# Mutations of a minibinder against an SCP2 domain-containing protein

The target was an SCP2 domain-containing protein from Actinomycetota.

Target sequence: MRPAEQIDHDPRETPHMVKWLTQEWLDEFKRLAQSQPERPGASARMQYVVTGGPDGEVRYYWDLENGKLLDTRLGDLPDSEVVLTQSYEDALKIQKGDLDPNAAFMQGRVKVTGNMAKLMSLLPITNSPEYKQLQTEVLAITEF

Starting binder: SSETKLDIEVLMYVIVRKSEYKEELEKILEEAKKTGDFRKAYEKIKKILKKELEEDEELRELMKLLKNYVKKYEKENQ

This is the structural model for those sequences.
Amino acid sequence: MRPAEQIDHDPRETPHMVKWLTQEWLDEFKRLAQSQPERPGASARMQYVVTGGPDGEVRYYWDLENGKLLDTRLGDLPDSEVVLTQSYEDALKIQKGDLDPNAAFMQGRVKVTGNMAKLMSLLPITNSPEYKQLQTEVLAITEF
Amino acid sequence: SSETKLDIEVLMYVIVRKSEYKEELEKILEEAKKTGDFRKAYEKIKKILKKELEEDEELRELMKLLKNYVKKYEKENQ
């Protein structure tokens, strides 16, 4: 007589995970962001620069129009309006939810150049519950 | 709401750092953080910045955003 076997759930089975700061990761971020609400006036062409990481400097951009992420890609955005520069360590803490991005900005941990009014127009996004949920969803699929 | 208050504080911080009157504006920001009277702070900042606002479009846009957030905060606390 064979004893009944319990189905073994291999804890090494992982959900689909995407390496942080790769083009694939940016594509997934954009896909997850499609449900974000439209926010009139929250428009900016944003250049990000992340320094001091294991692969050196990473450059990527966001093209936001009325709260919707139209495009995000590795490299430089022509005619970017705002450039945000931060260390890999701080960007990692922000991405993991261990450092509030507004606090980081006010502590001088993010260097910002360009149009500050455009940057400030995005505050409704970053403080919204929809954006906080997006960050949770993104974190769940991110490999660091 | 506490989120609107934080937005006001971030906006005021940006305005302080952009202005020639950093030390005077910083005192206004610190008082406003303690009292929560952002309308009073807005009016003081606007008066101090009168000349700069004539010459700096970005600063005008920042002050417009600040005004709108102060109005929102007042409505939330009515």

All structures and binding outcomes described here were computed, not measured.

(1) Methionine in place of binder Glu3, tyrosine in place of Glu58, alanine in place of Leu62 and phenylalanine in place of Leu65 ranked far worse than the starting parent. No reliable pose emerged. Glu58 had hydrogen-bonded to the backbone of target Met116, and Leu62 had rested against target Met116, Ala117 and Met120, a patch alanine was probably too small to cover.

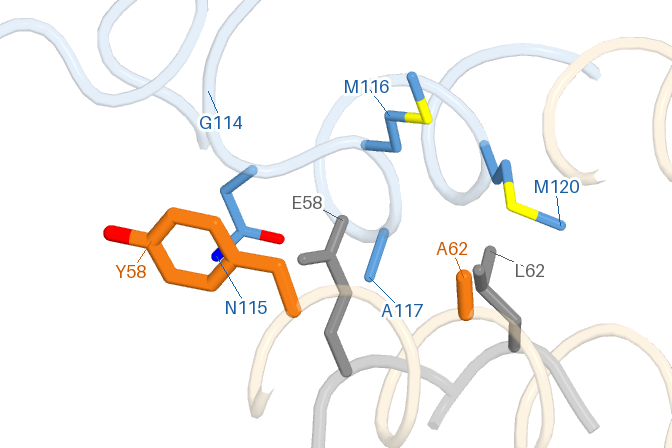
Tyrosine in place of Glu58 and alanine in place of Leu62 near target Met116 and Met120, with old side chains gray, new ones orange and target residues blue. Each close-up shows one of several predicted models, with close polar atoms joined by dashes; a bond that most other predictions lack is treated as absent in the text.

(2) With asparagine in place of Glu3, serine in place of Val10, valine in place of Glu61 and glutamate in place of Leu65, the binder was less likely to bind, by the model. Its placement was uncertain. Val10 and Leu65 had both covered target Met120, whose nonpolar side chain may have suited polar partners poorly.

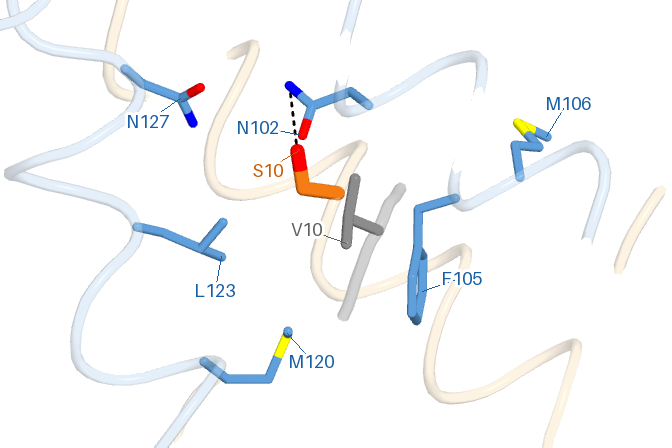
Serine in place of Val10, near target Phe105 and Met120.

(3) Tryptophan in place of Leu62 and methionine in place of Tyr69 were expected to reduce affinity. The model gave no dependable pose. Tryptophan may have crowded target Met116, Ala117 and Met120, where leucine had fitted; Tyr69 had only grazed target Leu123 and Pro124.

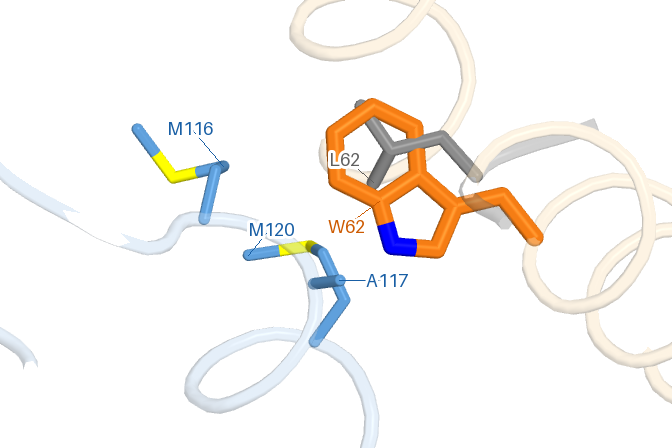
Tryptophan in place of Leu62, near target Met116, Ala117 and Met120.

(4) A variant with asparagine in place of Asp7 and glycine in place of Val10 ranked worse and could not be placed reliably. Asp7 had hydrogen-bonded to target Asn127. Glycine removed a side chain that had met target Phe105 and Met120, and may also have loosened the binder's first helix.

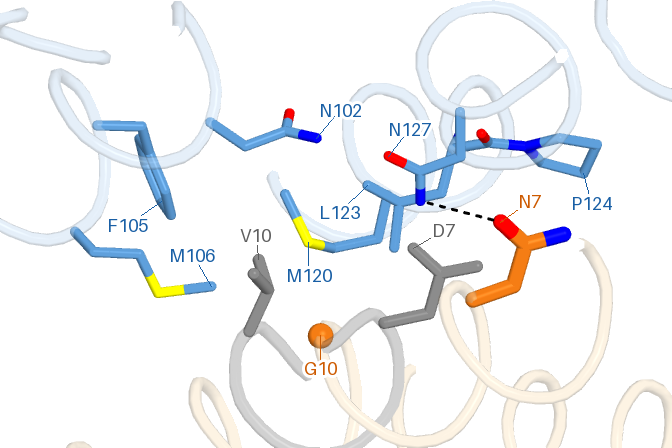
Asparagine in place of Asp7 and glycine in place of Val10, near target Phe105 and Asn127.

(5) Methionine in place of Glu3 and asparagine in place of Arg17 were expected to enhance affinity greatly, and this variant became the parent. Whereas Glu3 had only brushed the target, Met3 lay against target Pro124, a plausible nonpolar pairing. Binder Leu6, Asp7 and Leu65 gained packing with target Asn102, Asn127 and Ser121, respectively, while Glu58 lost some. Position 17 made no stable contact before or after, but neither mutation was tested alone.

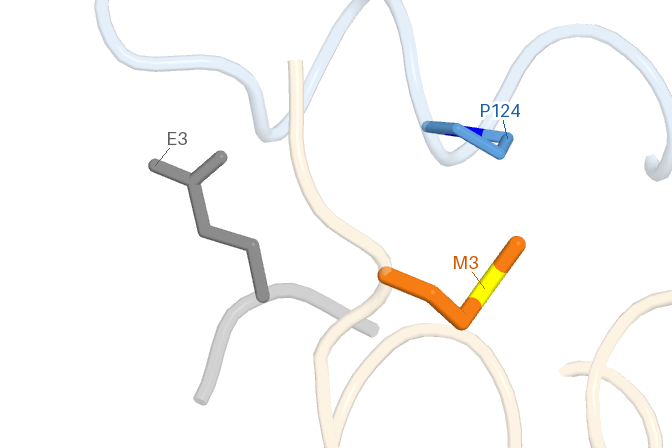
Methionine in place of Glu3 near target Pro124, with the old binder laid onto the new pose.

(6) Alanine in place of Leu6, asparagine in place of Asp7, leucine in place of Glu58 and glutamine in place of Leu62 ranked far worse than the new parent. No clear pose resulted. Leucine's side chain could not replace the hydrogen bond from Glu58 to target Met116, and glutamine brought a polar group to a nonpolar patch; either may have contributed.

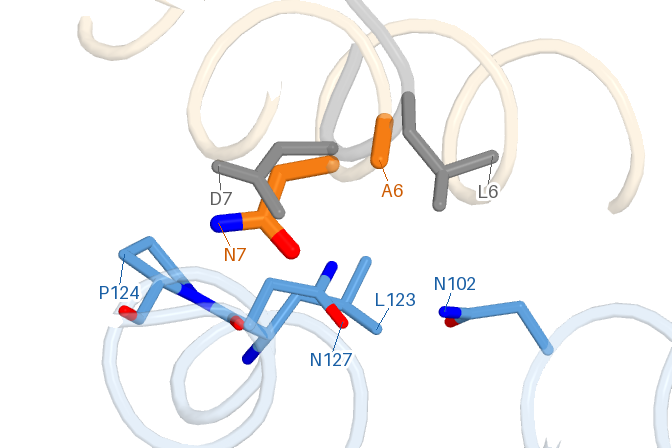
Asparagine in place of Asp7 and alanine in place of Leu6, laid onto the parent's pose near target Asn102 and Asn127.

(7) By the model, isoleucine in place of Val14 and asparagine in place of Lys18 made binding much less likely. The pose was unresolved. Lys18 had made no lasting contact, whereas Val14 had sat among target Phe105, Met116 and Met120, possibly with little room to spare.

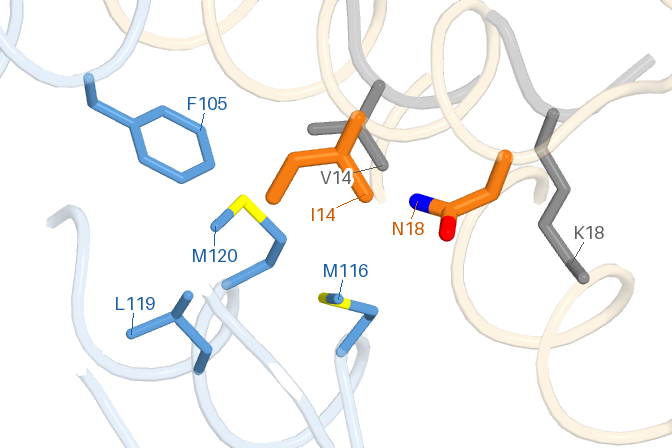
Isoleucine in place of Val14 and asparagine in place of Lys18, with target Phe105, Met116 and Met120.

(8) Leucine in place of Ser1, tyrosine in place of Val10 and phenylalanine in place of both Val14 and Glu58 ranked far worse, with no trustworthy pose. Both valines had fitted against target Phe105 and Met120, where aromatic rings were probably too bulky.

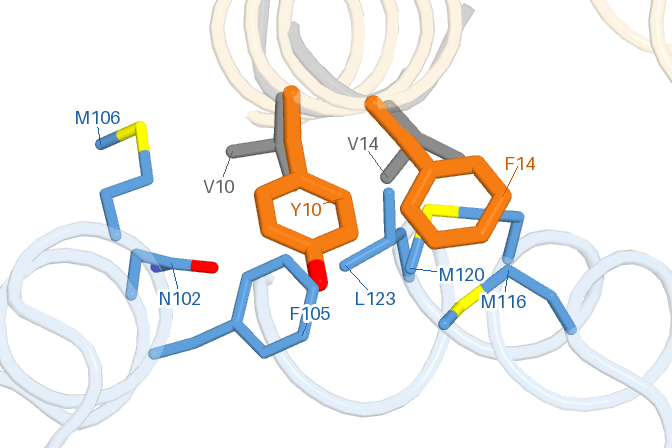
Tyrosine in place of Val10 and phenylalanine in place of Val14, laid onto the parent's pose near target Phe105 and Met120.

(9) Lysine in place of Asp7, isoleucine in place of Val14, asparagine in place of Lys18 and leucine in place of Tyr69 were expected to reduce affinity sharply. The binder shifted, and Lys7 met target Met120 and Pro124 without the hydrogen bond to Asn127. Leu69 lost tyrosine's hydrogen bonds to the backbone of target Met120 and Ser121. These polar links may have held the parent in position.

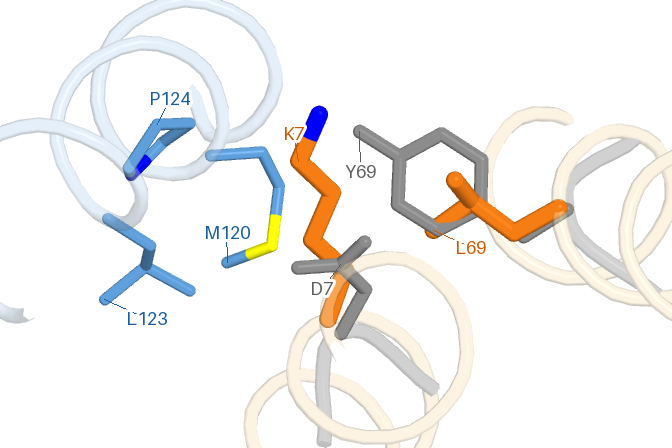
Lysine in place of Asp7 and leucine in place of Tyr69 near target Met120 and Pro124, with the old binder laid onto the new pose.

(10) With asparagine in place of Ser1 and isoleucine in place of Leu62, the variant ranked far worse. Ile62 kept target Met116 and Ala117 but lost Met120, and binder Leu6 and Val10 lost target Asn102. Ser1 had made only glancing contacts, so isoleucine's branching near the backbone, less suited to a helix, was one plausible cause.

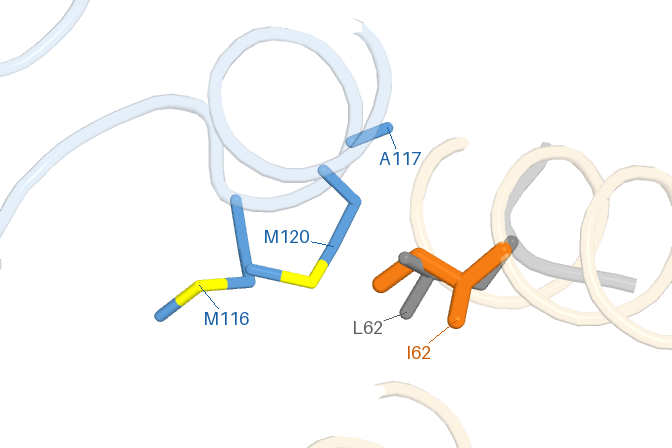
Isoleucine in place of Leu62, near target Met116, Ala117 and Met120.

(11) Phenylalanine in place of Leu6, alanine in place of Tyr13, glutamine in place of Glu58 and arginine in place of Glu61 left the variant far less likely to bind, by the model. Ala13 lost target Phe105 and the hydrogen bond to the Met106 backbone. Gln58 bonded to the backbone of target Gly114 instead of Met116. Phe6 added target Asn127, apparently too little to compensate.

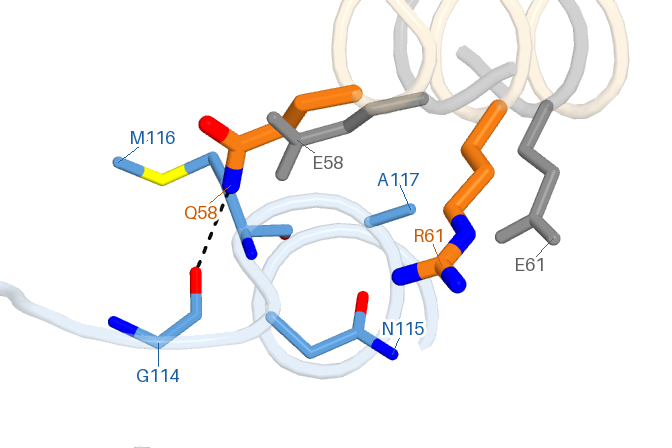
Glutamine in place of Glu58 and arginine in place of Glu61, near target Gly114 to Ala117.

(12) Methionine in place of Leu6 and alanine in place of Tyr69 ranked far worse. Met6 only skimmed target Asn102. Alanine, lacking tyrosine's ring and hydroxyl, lost target Pro124 and both backbone hydrogen bonds, consistent with an anchoring role for Tyr69.

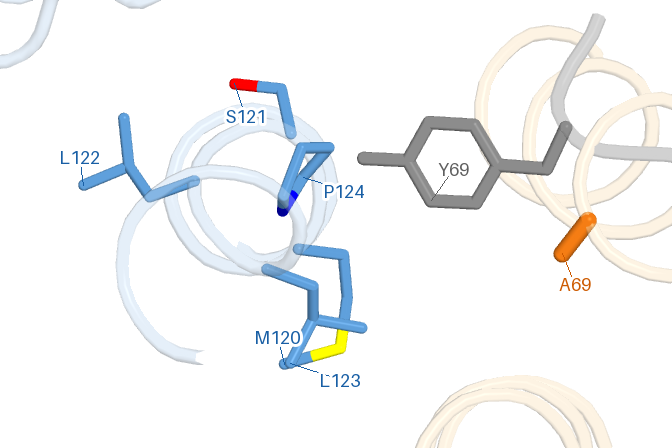
Alanine in place of Tyr69, near target Met120, Ser121 and Pro124.

(13) Serine in place of Asp7, lysine in place of Tyr21, methionine in place of Leu62 and aspartate in place of Asn68 were expected to reduce affinity greatly. The shorter Ser7 still hydrogen-bonded to target Asn127 but lost its packing there and on Leu123, suggesting that the bond alone was insufficient. Met62 lost target Met120, while binder positions 21 and 68 remained without stable contacts.

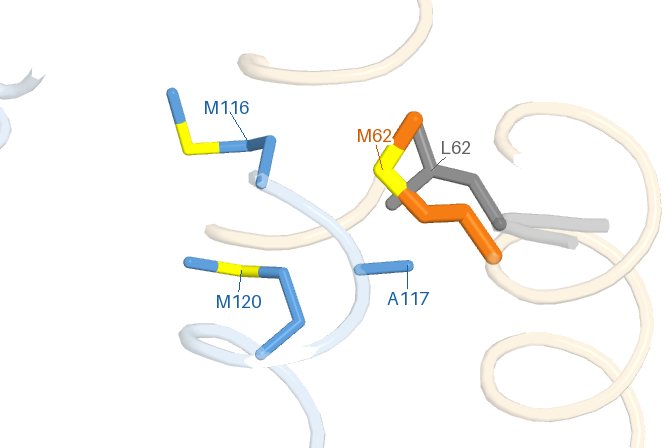
Methionine in place of Leu62, near target Met116, Ala117 and Met120.

(14) The variant with methionine in place of Leu11 and leucine in place of Val14 ranked far worse. Met11 added target Leu123, but Leu14 exchanged target Phe105 and Met116 for Leu119, and binder Val10 lost target Met120. Both mutations were nonpolar, so the difficulty was probably one of shape.

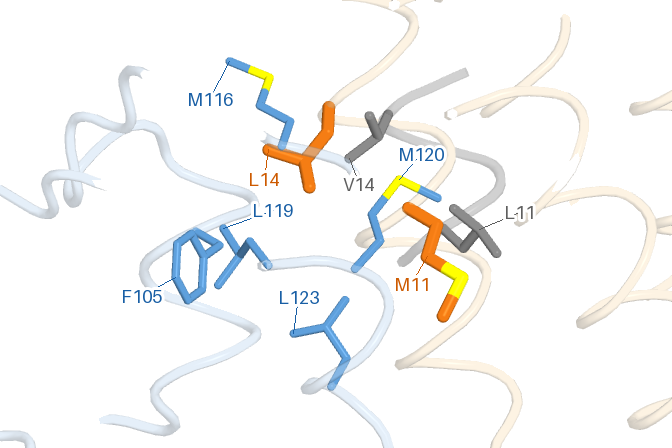
Leucine in place of Val14 and methionine in place of Leu11, near target Phe105, Leu119 and Met120.

(15) Lysine in place of Ser1, leucine in place of Asp7, histidine in place of Tyr13 and isoleucine in place of Leu62 made binding much less likely, by the model. Leu7 preserved packing against target Leu123 and Asn127 but lost the hydrogen bond. Binder positions 13 and 58 also lost their bonds to the target backbone, and added packing elsewhere seemingly could not replace these links.

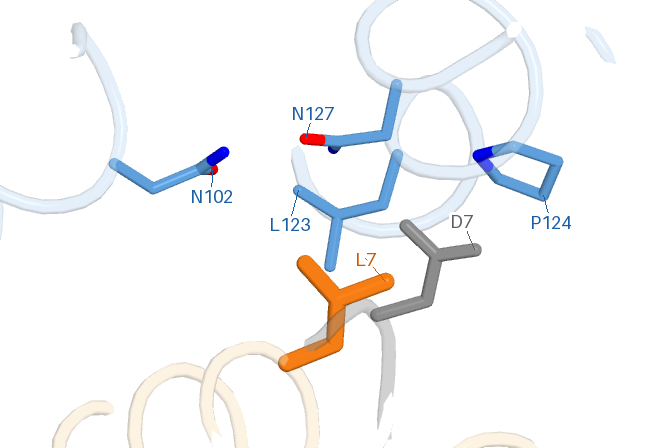
Leucine in place of Asp7, near target Leu123 and Asn127.

(16) Asparagine in place of Asp7, proline in place of Val10, aspartate in place of Tyr13 and methionine in place of Leu65 ranked far worse. The model settled on no firm pose. Proline probably distorted the first helix where Val10 had met target Phe105, Met120 and Leu123.

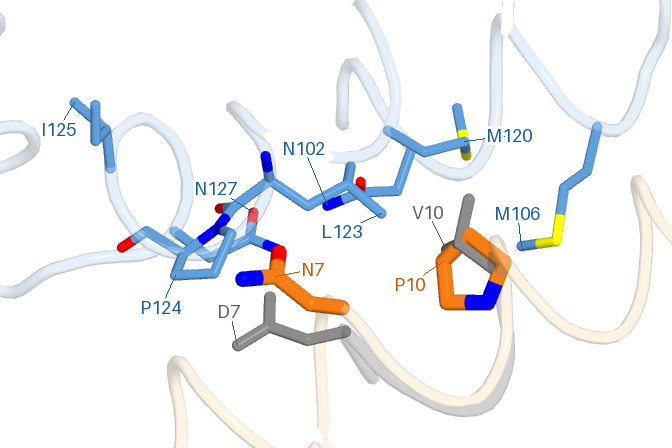
Proline in place of Val10 and asparagine in place of Asp7, laid onto the parent's pose near target Leu123 and Asn127.

(17) Glutamate in place of Met3, glycine in place of Tyr13, methionine in place of Leu62 and glutamate in place of Lys72 were expected to enhance affinity, and all were carried into the new parent. The restored Glu3 lay against target Pro129, and Met62 kept target Met116 and Ala117. Binder Leu6 moved to target Asn127, and Glu58 regained packing on target Met116. Gly13 gave up tyrosine's contacts, however, and Glu72 made no stable ones. The contacts did not clearly explain the gain, and Met62 had also appeared in variant 13.

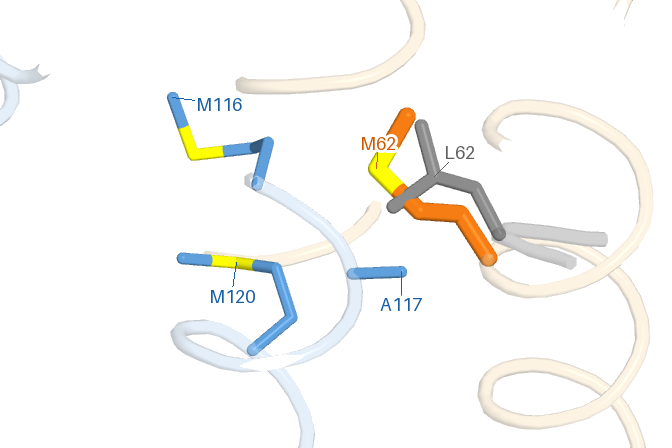
Methionine in place of Leu62, beside target Met116, Ala117 and Met120.

(18) Isoleucine in place of both Leu6 and Val14 ranked far worse than that parent. Both positions kept their partners, but binder Val10 lost target Phe105. The larger Ile14 may have displaced the helix slightly, although so small a change hardly accounted for the size of the drop.

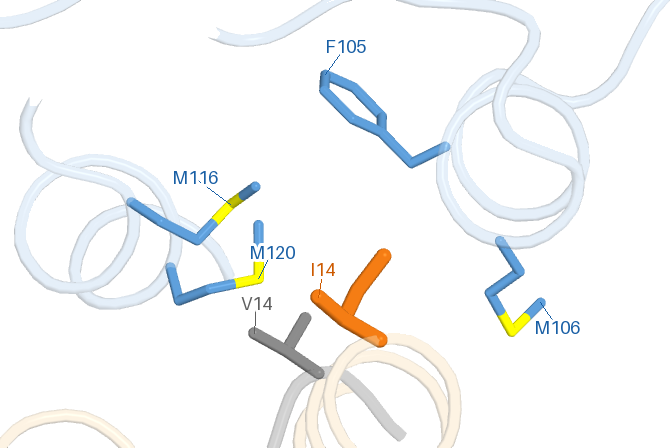
Isoleucine in place of Val14, near target Phe105, Met116 and Met120.

Variant 17 was the best design overall, ranking far better than the start with a confidently predicted interface. It carried glycine in place of Tyr13, asparagine in place of Arg17, methionine in place of Leu62 and glutamate in place of Lys72.

Final binder: SSETKLDIEVLMGVIVNKSEYKEELEKILEEAKKTGDFRKAYEKIKKILKKELEEDEELREMMKLLKNYVKEYEKENQ

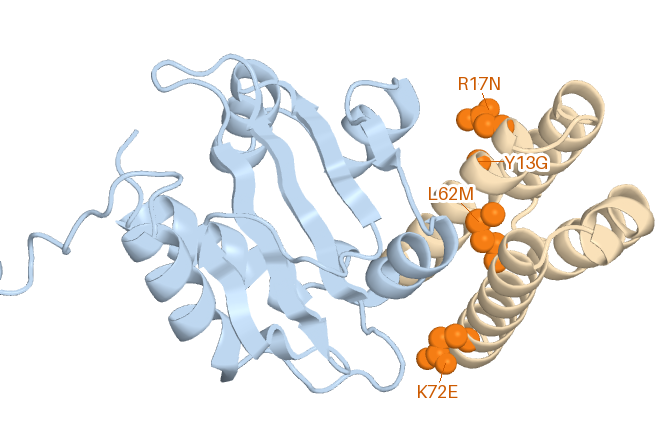
The final complex, with the target pale blue, the binder pale orange and side chains that differ from the start as orange spheres.

The predictions favored a closely fitted nonpolar face on the binder's first and fourth helices, covering target Phe105, Met116, Met120 and Leu123. Because mutations always came in groups, the preferences at single positions were inferences: compact valines at binder positions 10 and 14, leucines at 6, 11 and 65, and leucine or methionine at 62. Around this core, they favored hydrogen bonds from binder Asp7 to target Asn127, and from binder Glu58 and Tyr69 to the backbones of target Met116 and Met120, respectively. Binder Met3 and Tyr13 were dispensable in the final combination. The predictions argued against larger, polar or helix-breaking residues at 10, larger ones at 14, small, polar, aromatic or beta-branched ones at 62, and replacement of Asp7, Glu58 or Tyr69.